# Changing a helical minibinder against ribonuclease H

How can a binder cover an oily patch while accommodating the charges around it? This site on ribonuclease H from Candidatus Uhrbacteria sets aromatic and aliphatic side chains among acidic and basic ones, which are costly to take out of water without a partner.

Target sequence: MDADQGEIEAFCELYSQVQRTKNADFDKGMRQIRKSYKSMIKHVRIYTDGGARGNPGPAGSGAVIKFLHEDGTEGEILAALHAYVGETTNNQAEYQAIVMGLTRAKELEVEHVELYMDSELAAKQLKGEYRVKNPELAKRFLEVRNLMCAFKHVRIQHIPRERNKEADALVNAAIDEHLRLS

Starting binder, 72 residues with two helices: LRKKFKRIKRKMIKNIPRLDALDEIDDELKKSGGNSKKLIKKVQKKIKKTKNKIYKLLDQRFEVYKKIKASQ

Structure prediction before any mutation:
């Protein structure tokens, strides 16, 4: 039985369970659906970006989490996150974006993460090819390494900046929103 | 039919985090105390609407399931 046919056969049981539960307790039926559909999110790709206006300067972090199909093709955006991260360096903002993205992926209970970034330095540091010598950055590095332990596999990949436009837009949105409110 | 079955699943997956975000907002507003009563009702109305949408998508997926089984 192929994977598609197996999902079709399993769906009837899920639907029956939800209908029985929904009749007795509307919110319990919803919790069953949430649990079932969250368990289907096993593989994600996370695009991360961070940047400051000035170095140091007003800084933002952005992350986009996309569902990954079993054949490796991208699916739906599951989360689009941004945060103003204060006045800091580009490198700090990059690492904070990775922390934010991995934290949300942990909440989604995924097993496999493809972590994409346009920072070659961050990618090499996380792969163990370069040392993190700055003590303040080392704290963020260790935080990322600890978060990575929550997953079965994390694949780190450096990508060209032109492939990271969605995350970059979130960085700018975070900074612009903060400056407008200030 | 099978493509539609998968498409509805993807819509379900998209709406689950939306509901989670609304629940988080509801929780935060309740911690803020009574001055947010009108906003709490507005958020709770959106939560109910999103839950109904999720149930409707599940029912739609079941209709597609029945058509797939009938074609087998």
């Amino acid at each position: 039985m192929d994977a598609d046919q197996g999902e079709i056969e399993a769906f009837c049981e899920l639907y029956s369970q939800v209908q029985r539960t929904k009749n007795a307790d509307f919110d319990k039926g919803m919790r069953q659906i949430r649990k079932s559909y969250k368990s289907m999110i096993k593989h994600v790709r996370i695009y991360t970006d961070g940047g400051a206006r000035g170095n140091p300067g007003p800084a933002g972090s952005g992350a986009v989490i996309k569902f990954l199909h079993e054949d490796g093709t991208e699916g739906e955006i599951l989360a689009a996150l941004h945060a103003y991260v204060g006045e800091t360096t580009n490198n700090q903002a990059e690492y904070q974006a990775i922390v934010m993205g991995l934290t949300r992926a942990k909440e989604l209970e995924v097993e496999h993460v493809e972590l994409y970034m346009d920072s070659e330095l961050a990618a090499k540091q996380l792969k163990g090819e370069y040392r993190v010598k700055n003590p303040e950055l080392a704290k963020r590095f260790l935080e990322v390494r600890n978060l990575m332990c929550a997953f079965k596999h994390v694949r780190i990949q450096h990508i060209p900046r032109e492939r990271n436009k969605e995350a970059d837009a979130l960085v700018n949105a975070a900074i612009d929103e903060h400056l407008r409110l200030s | 039919l099978r493509k539609k079955f998968k498409r509805i699943k993807r819509k379900m997956i998209k709406n689950i985090p939306r509901l989670d975000a609304l629940d988080e907002i509801d929780d935060e507003l309740k911690k803020s105390g009574g001055n947010s009563k009108k906003l709490i009702k507005k958020v709770q109305k959106k939560i109910k609407k999103t839950k109904n949408k999720i149930y409707k998508l599940l029912d739609q997926r079941f209709e597609v399931y029945k058509k797939i089984k009938a074609s087998q």

All structures and binding outcomes here are computed predictions, not measurements. Every change is made on the binder, and a variant's changes carry forward only if it replaces the running best.

## Lysine 9 to glutamine, isoleucine 16 to valine, arginine 61 to glutamine

Binder Lys9 and Arg61 both form salt bridges with target Glu7, while Ile16 lies against target Arg34. The variant is predicted to be neutral, so the starting design remains the running best.

Both bridges disappear, but Gln61 keeps a hydrogen bond to target Tyr37, and Val16 adds target Lys38. The bridges may be worth little, or their loss may be offset.

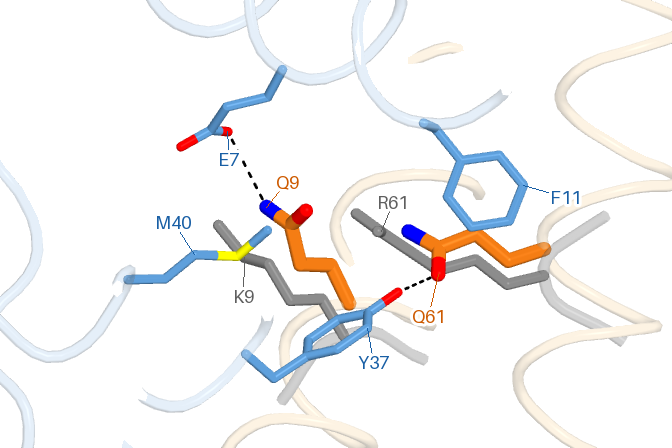
Lysine 9 and arginine 61 to glutamine near target Glu7 and Tyr37, with old side chains gray, new ones orange and target residues blue. In every panel, a dashed line is a polar contact in that particular model; the discussion ignores those that don't recur across predictions.

## Methionine 12 to tyrosine, aspartate 20 to glutamine

Met12 rests on target Tyr37, and Asp20 pairs with target Arg34 and Lys38. Together, the changes are predicted to be deleterious.

Tyr12 only grazes the target, and Gln20 finds no lasting partner. A poorly fitting ring, the missing negative charge, or both could be responsible.

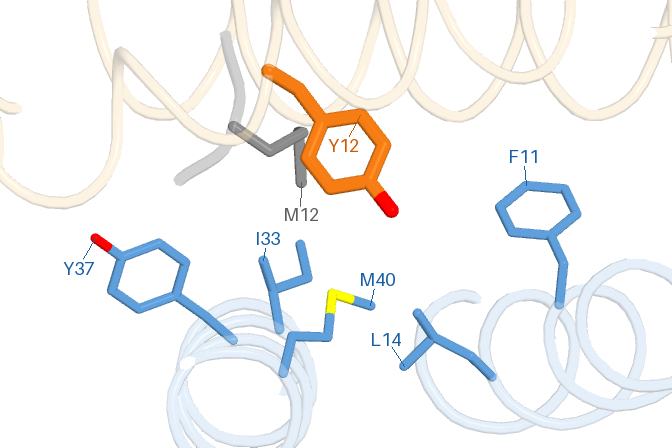
Methionine 12 to tyrosine near target Phe11, Leu14, Tyr37 and Met40.

## Phenylalanine 5 to methionine, lysine 9 to tyrosine, isoleucine 54 to valine

On the first helix, Phe5 touches target Ile8 and Phe11, and Lys9 meets target Glu7, Tyr37 and Met40. On the second, Ile54 touches target Met30 and Ile33. This combination is predicted to be strongly deleterious.

The binder can no longer be placed reliably, so contacts cannot show which change is at fault.

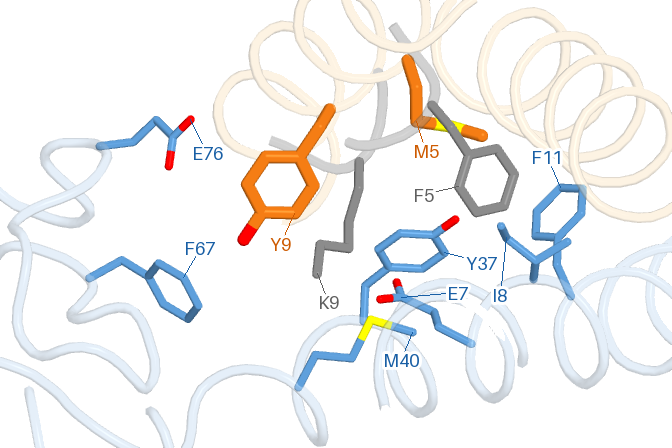
Lysine 9 to tyrosine and phenylalanine 5 to methionine, overlaid on the earlier pose near target Glu7, Ile8 and Phe11.

## Aspartate 23 to tryptophan, phenylalanine 62 to glycine, glutamine 72 to asparagine

Asp23 pairs with target Arg34, Phe62 lies against target Phe11 and Tyr15, and Gln72 hydrogen-bonds to target Gln5. The predicted effect is severely deleterious.

No trustworthy bound arrangement emerges. Glycine removes an aromatic ring and tends to destabilize helices, making it a plausible but unproven culprit.

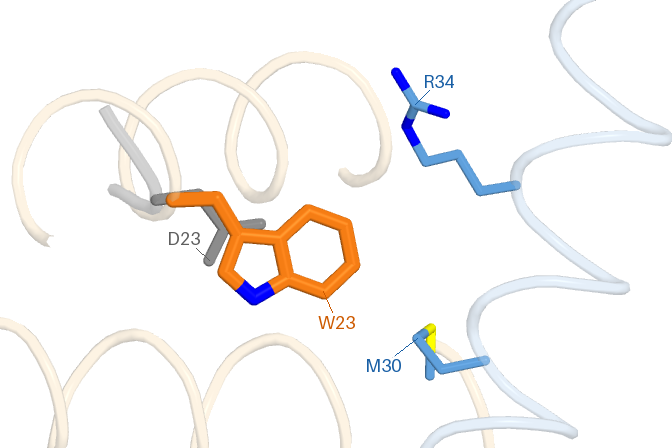
Aspartate 23 to tryptophan beside target Met30 and Arg34.

## Leucine 58 to tyrosine, phenylalanine 62 to arginine

Leu58 nestles among target Phe11, Tyr15, Val18, Ile33 and Tyr37, sharing the first two with binder Phe62. The pair of changes is predicted to be deleterious.

Both replacements keep those neighbors, although binder Tyr55 loses target Val18. The cost may come from bringing polar groups into an oily patch.

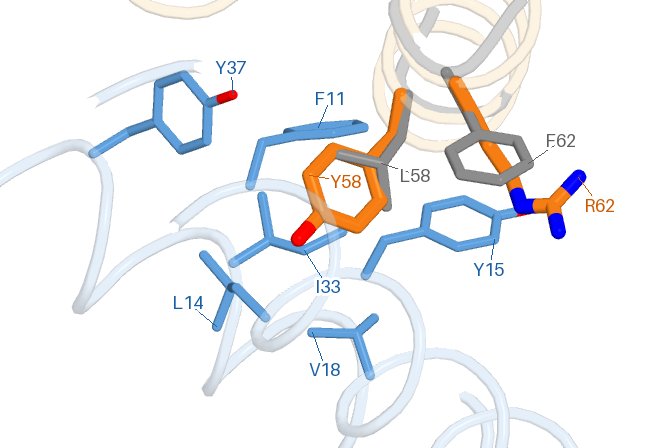
Leucine 58 to tyrosine and phenylalanine 62 to arginine against target Phe11 and Tyr15.

## Proline 17 to alanine, alanine 21 to arginine, lysine 56 to alanine

Pro17 just brushes target Leu78, while Ala21 and Lys56 have no lasting partners. Predicted to be beneficial, this variant becomes the running best.

Ala17 and Arg21 only skim the target, and target Tyr37 trades contact with binder Leu58 for binder Ile16. Proline interrupts helical hydrogen bonding, so its removal may steady the first helix, though no variant isolates it.

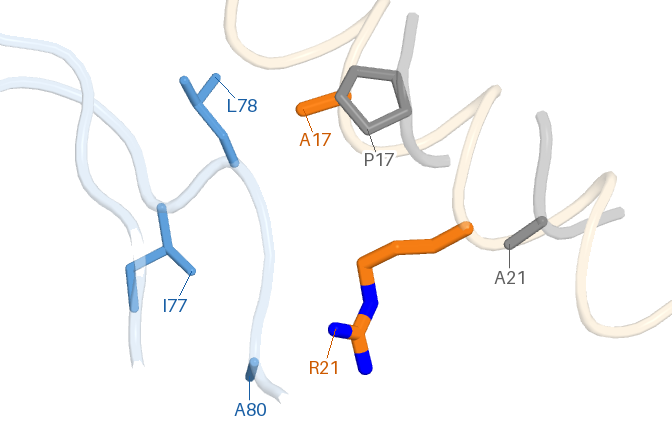
Proline 17 to alanine and alanine 21 to arginine near target Ile77, Leu78 and Ala80.

## Arginine 7 to lysine, methionine 12 to phenylalanine, arginine 21 to alanine

Arg7 makes no persistent contact, Met12 touches target Tyr37, and Arg21 grazes target Ala80. The set is predicted to be deleterious.

Phe12 keeps target Tyr37 and adds Ile33, while Lys7 and Ala21 lack partners. These contacts do not readily explain the decline.

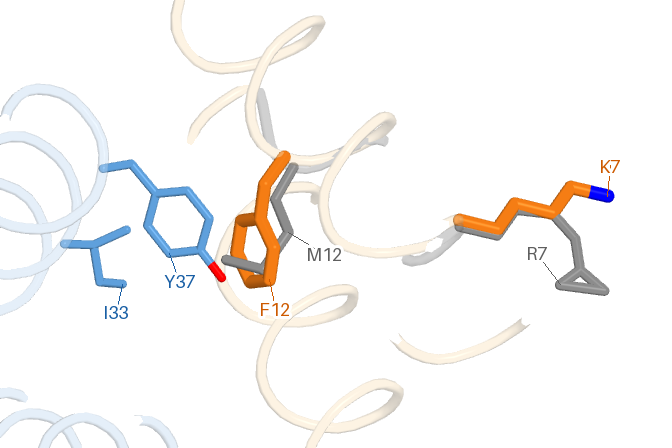
Methionine 12 to phenylalanine and arginine 7 to lysine, with target Ile33 and Tyr37.

## Aspartate 26 to glutamate, lysine 48 to leucine

Neither original residue consistently reaches the target. The prediction is neutral, and neither change is kept.

Leu48 now meets target Phe26, but an extra hydrophobic contact need not bring a net gain.

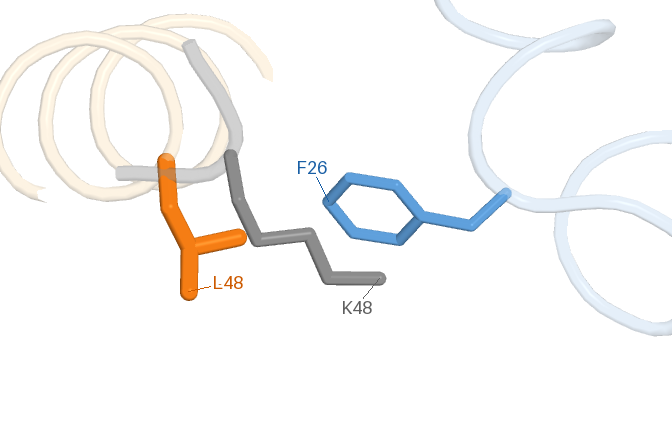
Lysine 48 to leucine beside target Phe26.

## Phenylalanine 5 to leucine, aspartate 23 to alanine, leucine 58 to alanine

Phe5 and Leu58 both touch the patch around target Phe11, and Asp23 pairs with target Arg34. Shrinking all three is predicted to be strongly deleterious.

Leu5 and Ala23 disengage, Ala58 retains only target Tyr15, and binder Arg2 loses target Gln5 and Ile8. Underfilled hydrophobic space and the missing salt bridge probably share the cost.

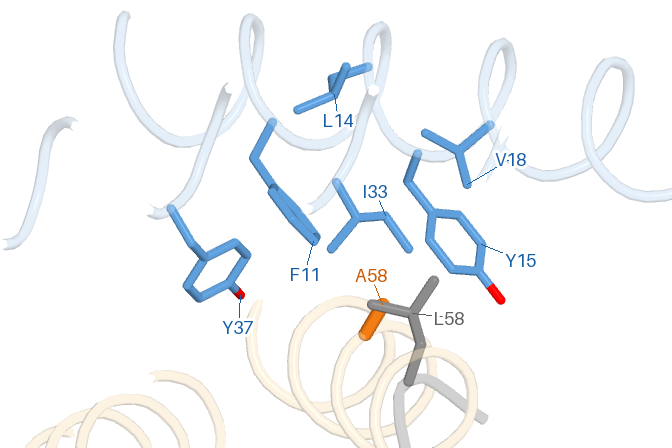
Leucine 58 to alanine among target Phe11, Tyr15, Val18 and Ile33.

## Lysine 6 to aspartate, lysine 9 to threonine, aspartate 20 to glutamate

Lys6 and Lys9 pair with target Asp4 and Glu7 respectively, and Asp20 with target Arg34 and Lys38. A large deleterious effect is predicted.

Asp6 puts negative charge near target Glu7, Thr9 hardly reaches target Met40, and Glu20 bridges only to target Arg34. Repulsion likely compounds the lost pairings.

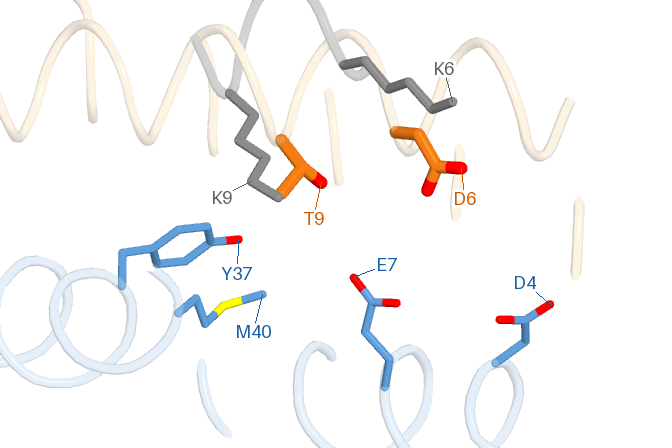
Lysine 9 to threonine and lysine 6 to aspartate near target Asp4, Glu7 and Met40.

## Phenylalanine 5 to leucine, leucine 58 to phenylalanine

Phe5 covers target Ile8 and Phe11, while Leu58 contacts target Phe11, Tyr15, Val18 and Ile33. This variant is predicted to be neutral and is set aside.

Leu5 again disengages, but Phe58 additionally reaches target Leu14 and Tyr37. Fuller packing in one place may compensate for a loss in the other.

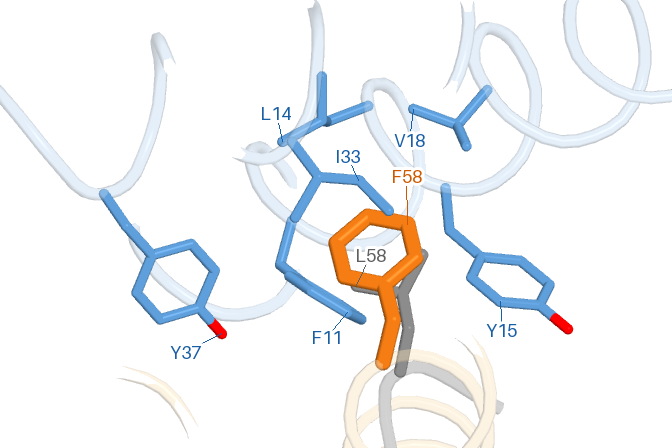
Leucine 58 to phenylalanine among target Phe11, Leu14 and Tyr37.

## Alanine 17 to methionine, arginine 61 to glutamate

Ala17 skims target Ile77 and Leu78, and Arg61 engages target Glu7, Phe11 and Tyr37. With a neutral prediction, the running best stands.

Met17 reaches target Lys38, Ile41 and Leu108. Glu61 gives up the salt bridge but keeps its other contacts, suggesting that positive charge is dispensable here.

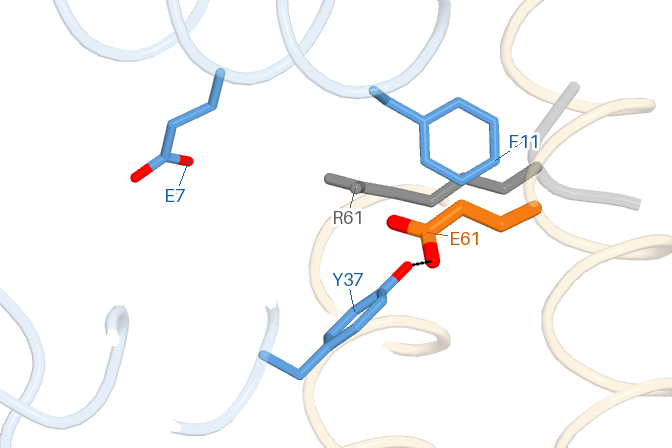
Arginine 61 to glutamate near target Glu7, Phe11 and Tyr37.

## Lysine 14 to alanine, arginine 61 to glutamine

Lys14 lies against target Glu76, and Arg61 still bridges to target Glu7. These changes are predicted to be beneficial, and both carry forward.

Ala14 keeps its neighbor, while Gln61 loses the bridge but retains target Phe11 and the hydrogen bond to Tyr37. No new contact explains the gain, though uncharged side chains may be cheaper to bury.

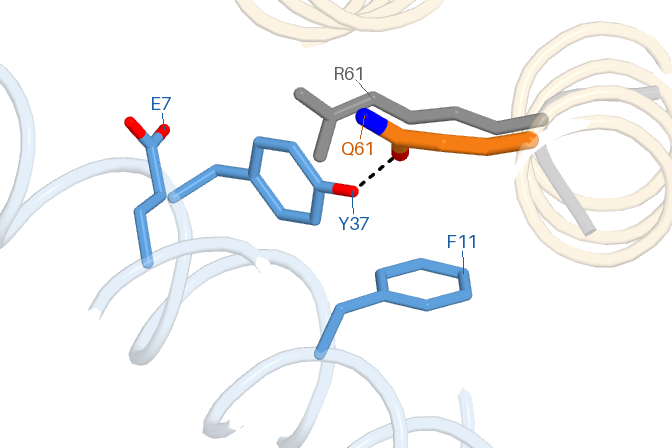
Arginine 61 to glutamine near target Glu7, Phe11 and Tyr37.

## Lysine 9 to glutamine, isoleucine 16 to valine, isoleucine 40 to threonine

Lys9 contacts target Glu7 and Met40, Ile16 touches target Ile33, Arg34, Tyr37 and Lys38, and binder Ile40 has no regular partner. The variant is predicted to be beneficial and takes over as the running best.

Gln9 keeps only target Met40, and Val16 only target Arg34 and Lys38. However, binder Lys6, Met12 and Ile13 gain target Glu7, Ile33 and Met40 respectively, perhaps because the helix settles differently. The first two changes appeared earlier in a neutral variant, so either Thr40 or the changed background may matter.

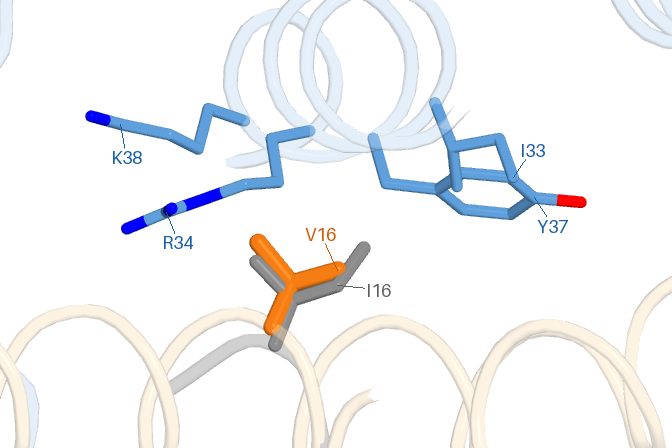
Isoleucine 16 to valine near target Ile33, Arg34, Tyr37 and Lys38.

## Isoleucine 13 to lysine, tyrosine 55 to aspartate, leucine 58 to phenylalanine

Ile13 touches target Tyr37, Met40, Ile41 and Phe67. Tyr55 spreads across the target from Val18 to Ile33, both of which binder Leu58 also touches. The predicted result is deleterious.

Lys13 keeps only target Met40 and Phe67, and Asp55 only target Phe26 and Lys22, the latter now through a salt bridge. Phe58 broadens its contacts as before, so lost packing at positions 13 and 55 seems the likelier cause.

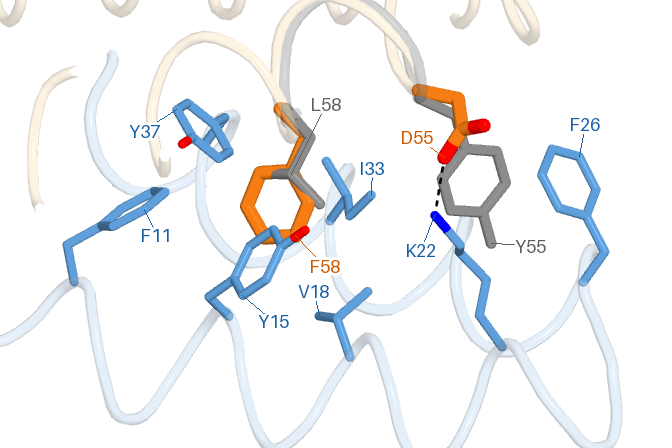
Leucine 58 to phenylalanine and tyrosine 55 to aspartate near target Phe11, Lys22 and Phe26.

## Alanine 14 to leucine, tyrosine 55 to leucine

Ala14 touches target Glu76, while Tyr55 supplements its packing with hydrogen bonds to the backbone of target Phe26 and Met30. Introducing the leucines is predicted to be deleterious.

Leu14 keeps its neighbor, but Leu55 reaches only target Phe26 and Met30, without hydrogen bonds. Salt bridges to target Glu70 and Asp71 also vanish. Hydrophobicity alone seems not to replace tyrosine, although Leu14 may contribute.

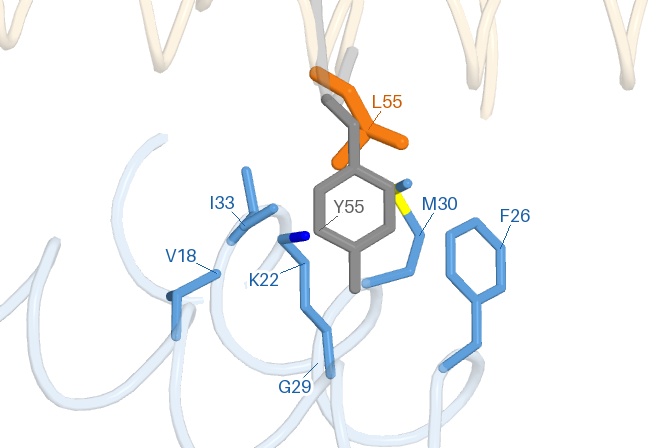
Tyrosine 55 to leucine among target Val18, Phe26, Met30 and Ile33.

## Threonine 40 to isoleucine, isoleucine 54 to leucine, aspartate 59 to asparagine

Thr40 has no lasting partner, Ile54 touches target Met30 and Ile33, and Asp59 hydrogen-bonds to target Tyr15. The changes are predicted to be neutral and are not retained.

Asn59 preserves the hydrogen bond, which apparently needs no charge. Binder Leu54 and Met12 lose target Ile33 without evident net cost.

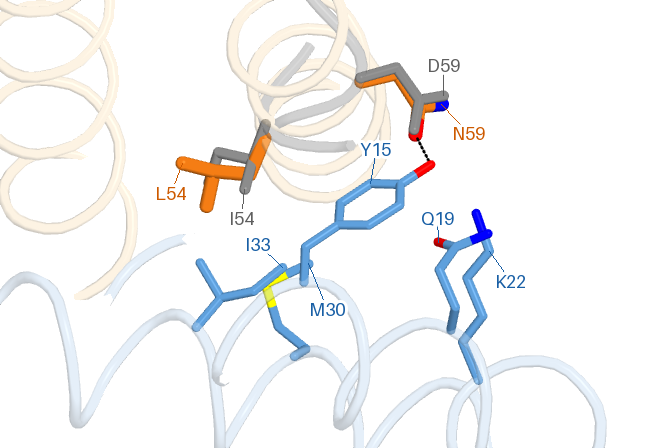
Aspartate 59 to asparagine and isoleucine 54 to leucine near target Tyr15, Met30 and Ile33.

## Arginine 10 to threonine, valine 16 to glutamate, phenylalanine 62 to leucine

Arg10 engages His69 and Asp71 in a target loop, Val16 touches target Arg34 and Lys38, and Phe62 meets target Phe11 and Tyr15. This variant is predicted to be highly deleterious.

Its placement is too uncertain to assign contacts. Losing the loop salt bridge or the aromatic packing could matter, as could burying a new charge.

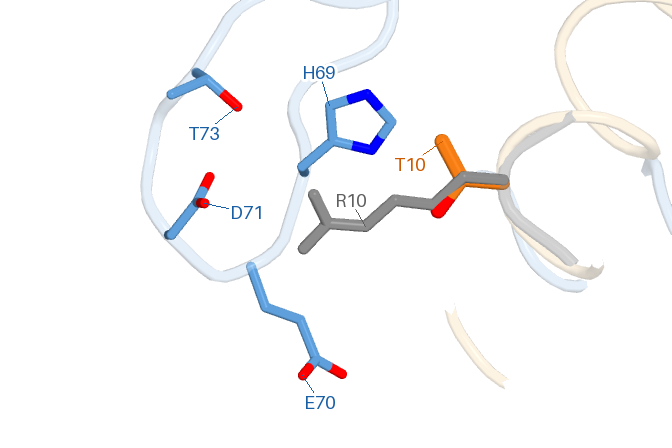
Arginine 10 to threonine, overlaid on the earlier pose near target His69 and Asp71.

## What the target wants from a binder

The overall best is predicted to bind far better than the start. It carries lysine 9 to glutamine, lysine 14 to alanine, isoleucine 16 to valine, proline 17 to alanine, alanine 21 to arginine, isoleucine 40 to threonine, lysine 56 to alanine and arginine 61 to glutamine.

Final sequence: LRKKFKRIQRKMIANVARLDRLDEIDDELKKSGGNSKKLTKKVQKKIKKTKNKIYALLDQQFEVYKKIKASQ

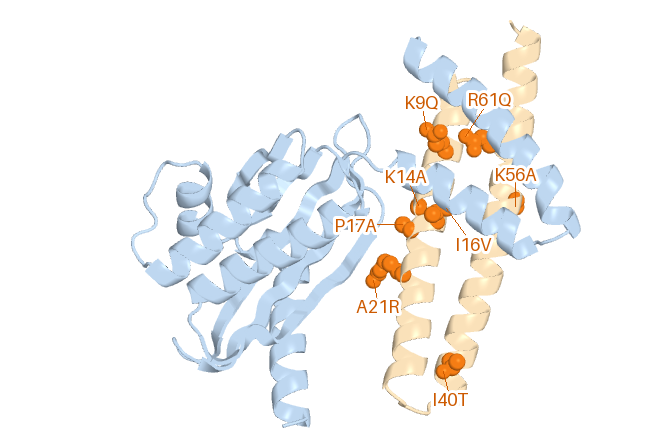
The final complex, with the target pale blue, the binder pale orange and changed side chains as orange spheres.

The predictions favor preserving a hydrophobic face built from binder Phe5, Met12, Ile13, Leu58 and Phe62, with Tyr55 supplying both a broad ring and hydrogen bonds to the target backbone. Around it they favor complementary charges: binder Lys6 and Arg10 toward the target's acidic residues, and binder Asp20 and Asp23 toward its basic patch at Arg34 and Lys38.

The predicted gains come with glutamine at binder positions 9 and 61, small side chains at 14, 16 and 17, and arginine at 21, although grouped changes leave individual credit uncertain. The predictions disfavor hollowing out the hydrophobic face, adding charge to it, or placing an acid at binder position 6, close to target Glu7.